# Side-chain swaps in a minibinder against 5-hydroxyisourate hydrolase

The target was 5-hydroxyisourate hydrolase.

Target sequence: MSSASDISPLSTHVLNTGDGVPAQRMTLSLHRLEPRITVWSLVTVGSTNEDGRCPGLISRDAFTPGMYKMRFETQQYWESLGQSSFYPYVEIIFTITDVDQRLHVPLLISRFSYSTYRGS

Starting binder sequence: SEREIERRLERLLREIEKAYEAGDDERFLRLFREFLREFHRYDPGNSFVAALLEMFSDLSEAQALALLRSQPEEFLQMLRNLLRRLRERRRRRQ

Nothing was measured experimentally; all structures and effects on binding were computed predictions.

## Round 1: L59R

The binder swap L59R was disfavored by the calculation and was dropped. L59, in a loop, lay against target Y117, and arginine kept that contact. A charged group may have suited the aromatic ring less well than leucine did, although the contacts alone did not explain the difference.

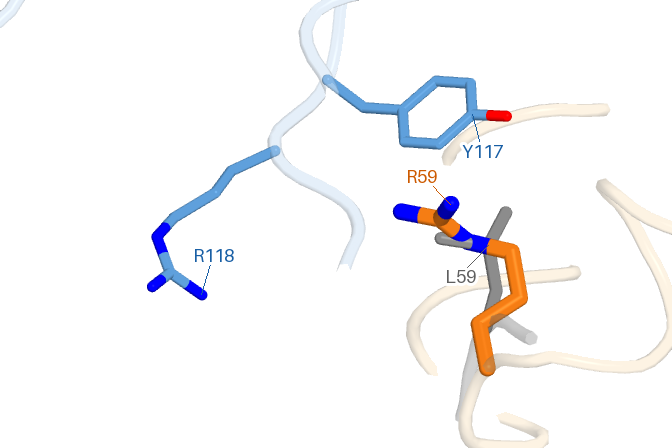
L59R beside target Y117 and R118, with the old side chain in gray, the new one in orange and target residues in blue. Here and below, any dashes link polar atoms that lie close in one sampled model; a bond that most other predictions lack is treated as absent in the text.

## Round 2: F48T and E74L

With F48T and E74L, the modelled interface deteriorated sharply, and the starting design remained the parent sequence. F48, on helix 3, had rested on target L15, T17, G20, V21 and P22, whereas E74, on helix 5, only grazed the target. The variant could not be placed reliably. Threonine probably covered too little of this largely nonpolar patch, but the swaps were not tested separately.

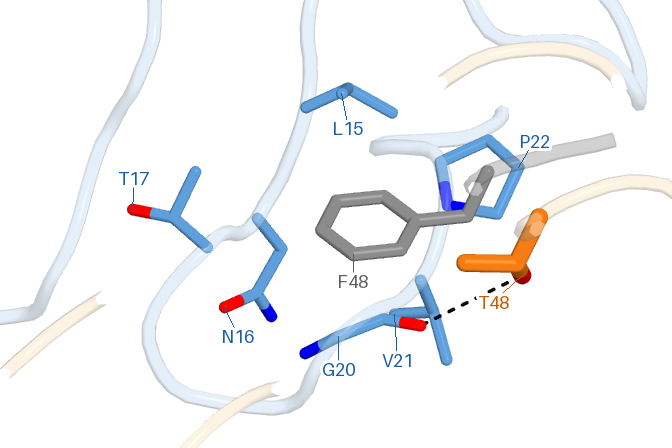
F48T at the patch formed by target L15, T17, G20, V21 and P22.

## Round 3: F48Y and Q71S

Together, F48Y and Q71S were predicted to destabilize the complex greatly and were discarded. Tyrosine added a hydroxyl to the ring at binder position 48, while serine shortened a loop residue that had hydrogen-bonded to target S113 and S115. No dependable binding arrangement emerged to show which change mattered more.

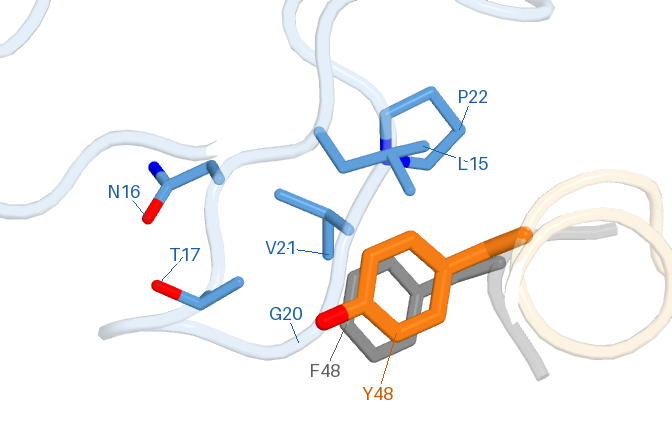
F48Y near target L15, N16, T17 and P22.

## Round 4: L67V, E74L, L82M and R85E

The calculation strongly disfavored L67V, E74L, L82M and R85E as a set, and none was kept. Binder L74 settled against target T17, but V67, on helix 4, lost leucine's contacts with target L108 and Y117. On helix 5, M82 gave up a marginal contact, and E85 lacked arginine's hydrogen bonds to the backbone of target D19 and G20. A carboxylate cannot donate such bonds and may also have been repelled by D19.

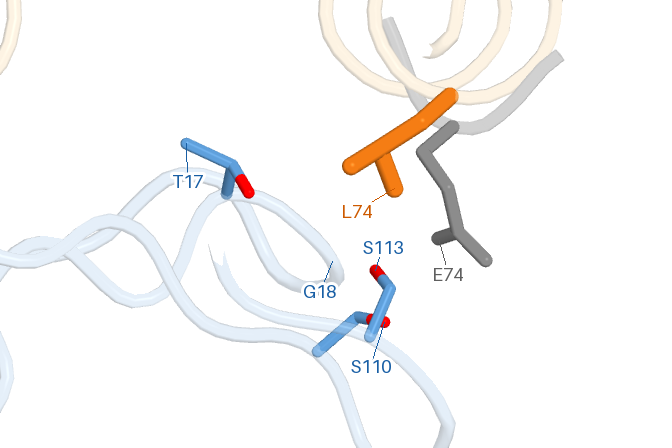
E74L with target T17, G18, S110 and S113.

## Round 5: F48L, S70Q, L82I and R85E

Combining F48L, S70Q, L82I and R85E caused a large predicted destabilization, so the parent sequence stood. The model found no trustworthy position for the binder. Its S70 and L82 had been peripheral, skimming target S115 and G20 respectively, which made the loss of the F48 ring and the charge reversal at position 85 the likelier causes.

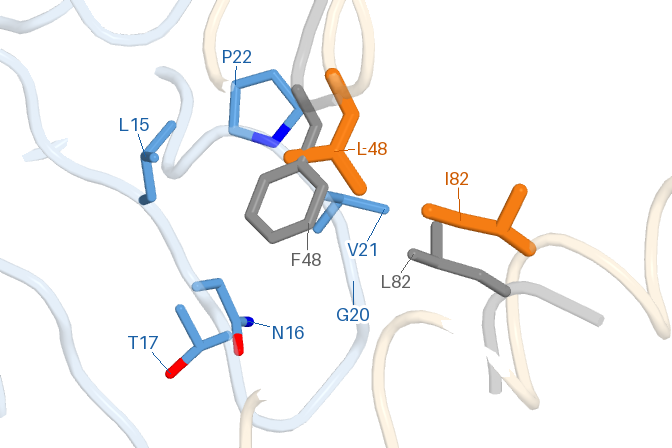
F48L and L82I beside target L15, T17, G20 and P22.

## Round 6: F48V, A51M, M55I and R85H

The modelled interface deteriorated markedly under F48V, A51M, M55I and R85H, which were set aside. On helix 3, the longer M51 reached target H13 as well as L15, but V48 lost target T17 and I55 lost target P106. Binder H85 made no lasting contact. The added reach at position 51 apparently did not make up for shorter side chains elsewhere, and its bulk may itself have been a burden.

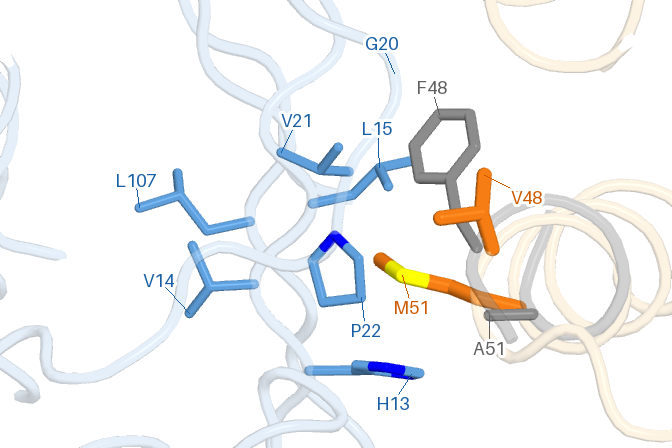
F48V and A51M among target H13, L15, G20, V21 and P22.

## Round 7: R85K

R85K left the predicted stability of the complex essentially unchanged, and the parent sequence retained arginine. Lysine preserved the hydrogen bond to the backbone of target D19 but not that to G20. Another flexible donor therefore seemed adequate at this target loop.

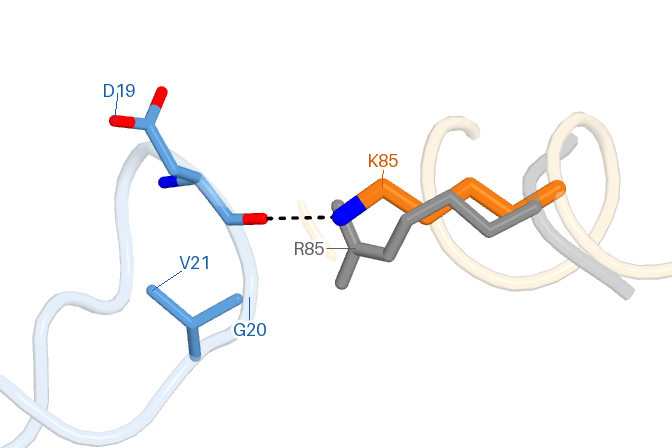
R85K next to target D19, G20 and V21.

## Round 8: F48K

On its own, F48K was heavily disfavored by the calculation and was rejected. With lysine replacing the ring that had spanned the patch between target L15 and P22, the binder had no well-defined placement. A flexible, charged chain was presumably a poor substitute for a flat hydrophobic face, since burying an unpaired charge is costly.

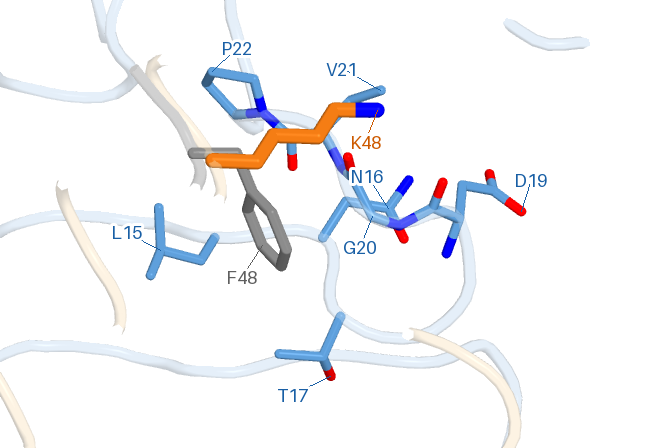
F48K, laid onto the earlier design's pose, with target L15, T17, D19, G20, V21 and P22.

## Round 9: M55V and R85Y

M55V with R85Y was predicted to destabilize the complex, and neither was adopted. Binder M55 had extended across target P106, L108 and Y117, of which valine reached only Y117. Tyrosine at position 85 did not replace arginine's bonds to the target backbone. Either loss could have contributed.

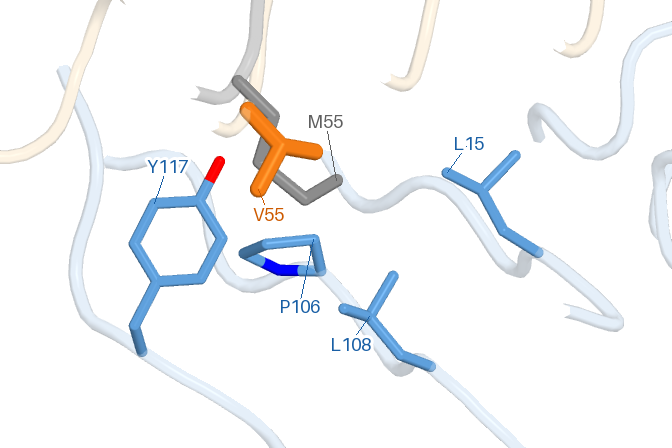
M55V facing target L15, P106, L108 and Y117.

## Round 10: F48V, M55I, E74L and R85N

A steep deterioration of the modelled interface followed F48V, M55I, E74L and R85N, leaving the parent sequence in place. V48 lost target L15 and T17, I55 lost target L108, and N85 merely brushed the loop that arginine had bonded to. New packing appeared, including binder L74 against target T17 and S110 and binder S47 against target D51, but it apparently could not offset those losses.

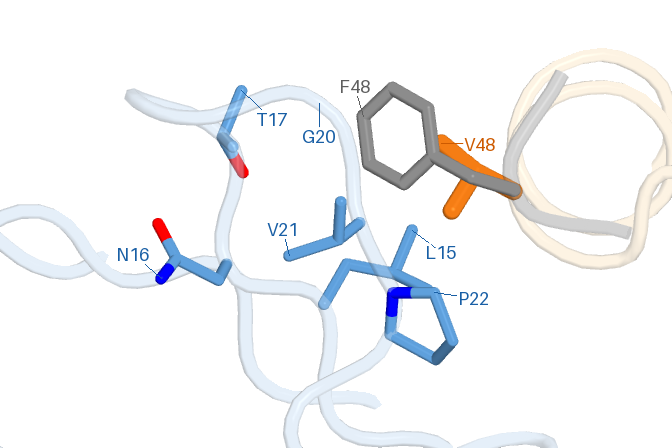
F48V with target L15, T17, G20, V21 and P22.

## Round 11: S47H

The calculation was largely indifferent to S47H, which was not carried forward. Serine, on helix 3, had only skirted target P22 and D51. Histidine formed a hydrogen bond to that aspartate, and binder M55 gained contact with target H13. The new bond may have done little more than replace interactions with water.

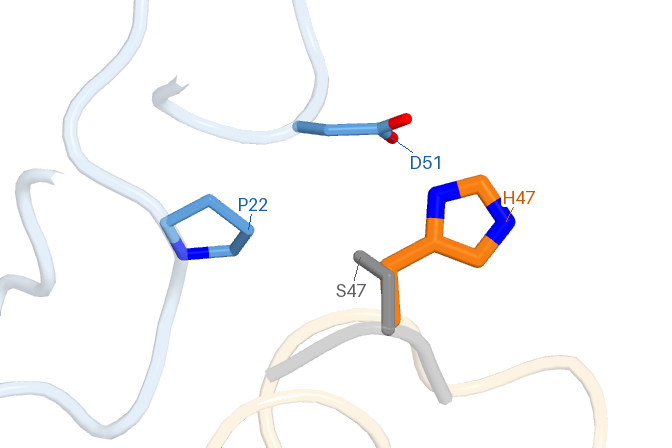
S47H beside target P22 and D51.

## Round 12: A51K, E54T, L59M and F75L

A51K, E54T, L59M and F75L were jointly predicted to be severely destabilizing and were abandoned. The bound arrangement became uncertain. Threonine removed the charge that had paired binder E54 with target R53, and lysine put a long, positive chain where alanine had met target L15. Both were plausible causes, though neither could be separated from the milder hydrophobic swaps.

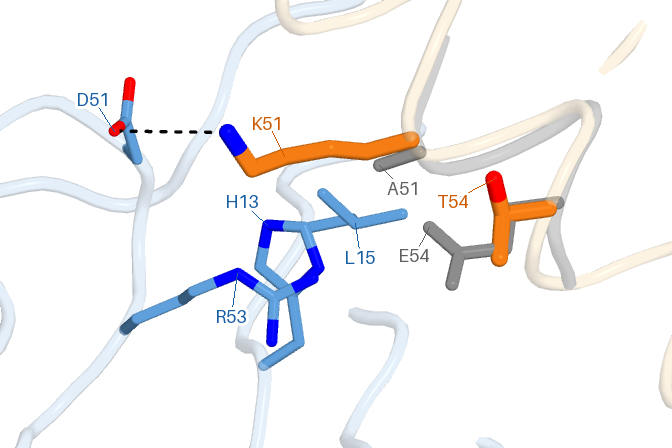
A51K and E54T near target H13, L15, D51 and R53.

## Round 13: A51G

The modelled interface improved with A51G, and this variant became the parent sequence. Alanine had pressed against target L15, whereas glycine made only glancing contact with target H13, L15 and Y117. The gains lay elsewhere on helix 3: S47 packed against target D51 and hydrogen-bonded to its backbone, and the backbone of M55 bonded to target Y117. Binder Q71 lost its bond to target S115. Removing the methyl group may have let the helix settle closer.

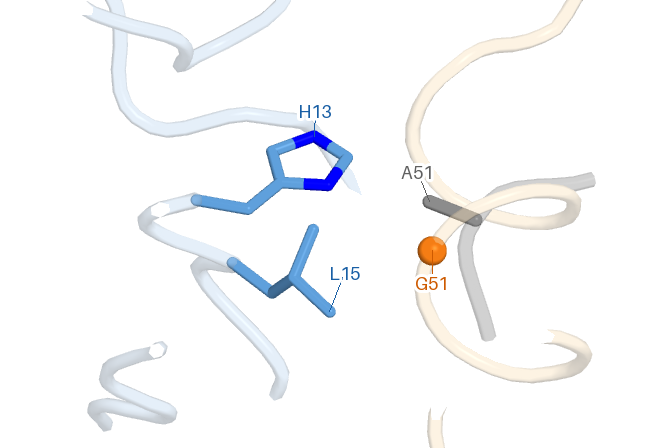
A51G opposite target H13 and L15.

## Round 14: F48P

F48P was strongly disfavored by the calculation relative to the new parent sequence and was dropped. Phenylalanine had covered target L15, T17, G20 and V21, and no credible complex was obtained without it. Proline removed the aromatic surface and, lacking a backbone amide hydrogen, may also have distorted helix 3.

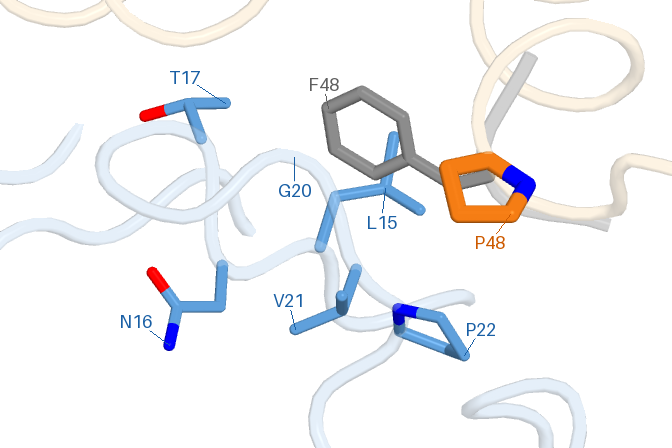
F48P alongside target L15, T17, G20 and V21.

## Round 15: L52M and R90I

L52M and R90I were predicted to stabilize the complex, and both entered the parent sequence. Methionine, on helix 3, lay against target L15 as leucine had, while position 90, on helix 5, had no persistent contact before or after. The contacts did not explain the gain or assign it to either swap.

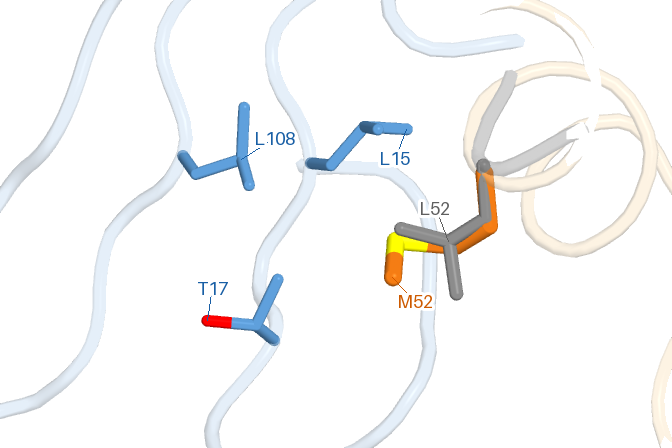
L52M with target L15, T17 and L108.

## Round 16: F48M, D58A, E74D and L82P

After F48M, D58A, E74D and L82P, the modelled interface deteriorated greatly, and the set was discarded. M48 still covered the nonpolar patch, but A58 lost target G119, and D74 lacked the hydrogen bonds that E74 by then made to target S110 and S113. Binder S47 and R85 also lost their bonds to the target backbone. Proline may have disturbed helix 5 a turn away from R85, although its effect was not isolated.

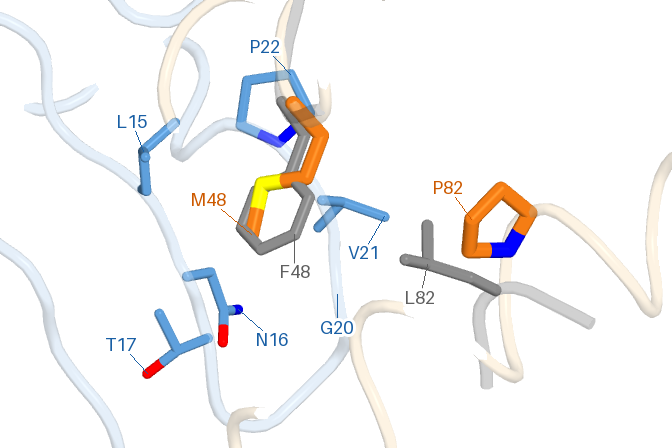
F48M and L82P near target L15, T17, G20, V21 and P22.

## Round 17: F48W, M52N, E54L and E74V

The calculation disfavored F48W, M52N, E54L and E74V by a wide margin, so the parent sequence was retained. No reliable binding mode was found. The swaps enlarged the ring at position 48, put a polar amide where methionine had met target L15, and removed the carboxylates that had engaged target R53, S110 and S113. Their individual costs remained unresolved.

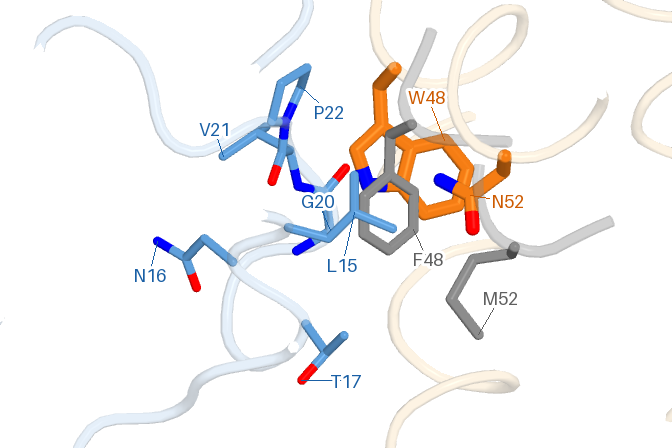
F48W and M52N beside target L15, N16, T17 and P22.

## Round 18: F39Y, E74V, N81A and R85Q

The combination of F39Y, E74V, N81A and R85Q was favored by the calculation and was taken into the parent sequence. On helix 5, Q85 kept the hydrogen bonds to the backbone of target D19 and G20, suggesting that they needed no positive charge. A81 traded asparagine's bond to the backbone of target G18 for packing against D19, while V74 gave up the bonds to target S110 and S113. Y39, on helix 2, made no regular contact.

Elsewhere, binder Q71 regained its bond to target S115 and L82 closed onto target G20, although F75 lost target T17. Smaller side chains may have let helix 5 fit the target loop better, but no single swap could be credited.

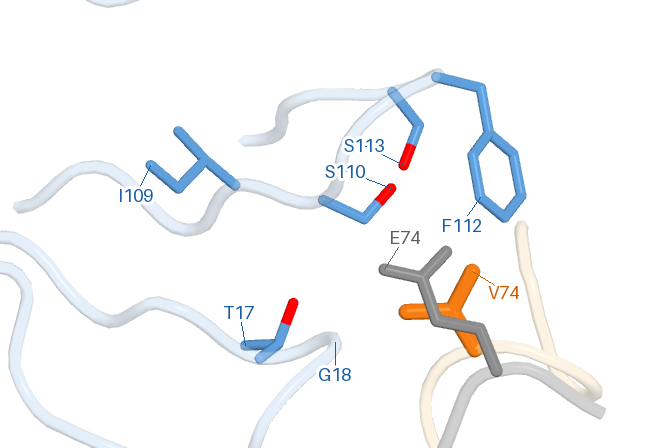
E74V among target T17, G18, S110, F112 and S113.

## Round 19: F48Y

F48Y alone was predicted to destabilize the complex severely and was not kept. Tyrosine still lay on target L15, G20, V21 and P22, but it left T17 for N16, whose backbone it hydrogen-bonded. Binder F75 and Q77 gained contacts with target T17 and G18 respectively. These contacts did not readily explain so large a penalty; accommodating the hydroxyl may have shifted the ring or cost more in lost hydration than the bond repaid.

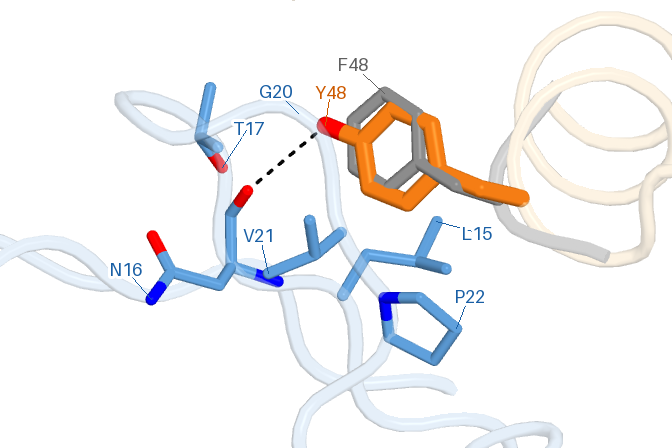
F48Y with target L15, N16, T17, G20, V21 and P22.

## Final design

The best design was that of round 18, which carried F39Y, A51G, L52M, E74V, N81A, R85Q and R90I. The calculation strongly favored it over the starting design, and its interface was predicted with confidence.

Final binder sequence: SEREIERRLERLLREIEKAYEAGDDERFLRLFREFLREYHRYDPGNSFVAGMLEMFSDLSEAQALALLRSQPEVFLQMLRALLRQLRERIRRRQ

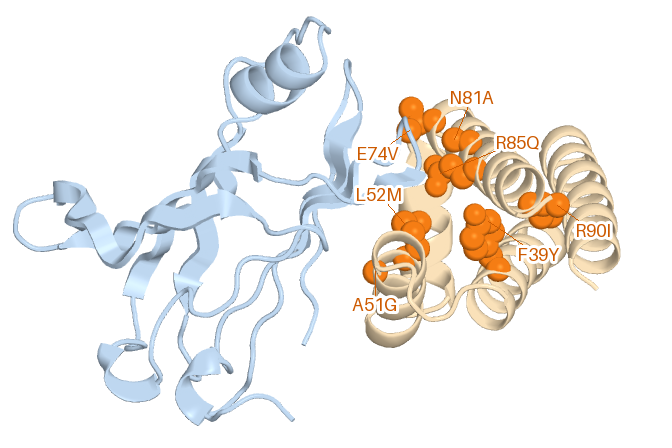
The whole final complex, with the target in pale blue, the binder in pale orange and side chains that differ from the start as orange spheres.

## What the predictions favored against this target

The clearest preference was for phenylalanine at binder position 48, lying across target L15, T17, G20, V21 and P22. Lysine, proline and even tyrosine were each strongly disfavored alone, as was every combination that replaced it. Nearby on helix 3, the predictions favored glycine at 51, while methionine at 52, introduced together with R90I, supplied a hydrophobic contact with target L15. S47 bonded to the backbone of target D51, and the acidic E54 paired with target R53. Binder M55, D58 and L59 gathered around target Y117, with the nonpolar F75 on target L108 and M78 on target T17.

The best modelled interface also used polar side chains of sufficient reach: Q71 for target S113 and S115, and a donor at 85 for the backbone around target D19 and G20. Arginine, lysine and glutamine all bonded to that loop, whereas glutamate, histidine, tyrosine and asparagine, each tried alongside other swaps, did not. Binder A81 and L82 packed against the same loop.

The predictions argued against replacing F48 or putting arginine at 59. Less directly, because the evidence came from combined swaps, they argued against bulk at 51, β-branched residues at 55, loss of the acid at 54 and proline within helix 5. An added hydrogen bond was not in itself enough to improve predicted binding.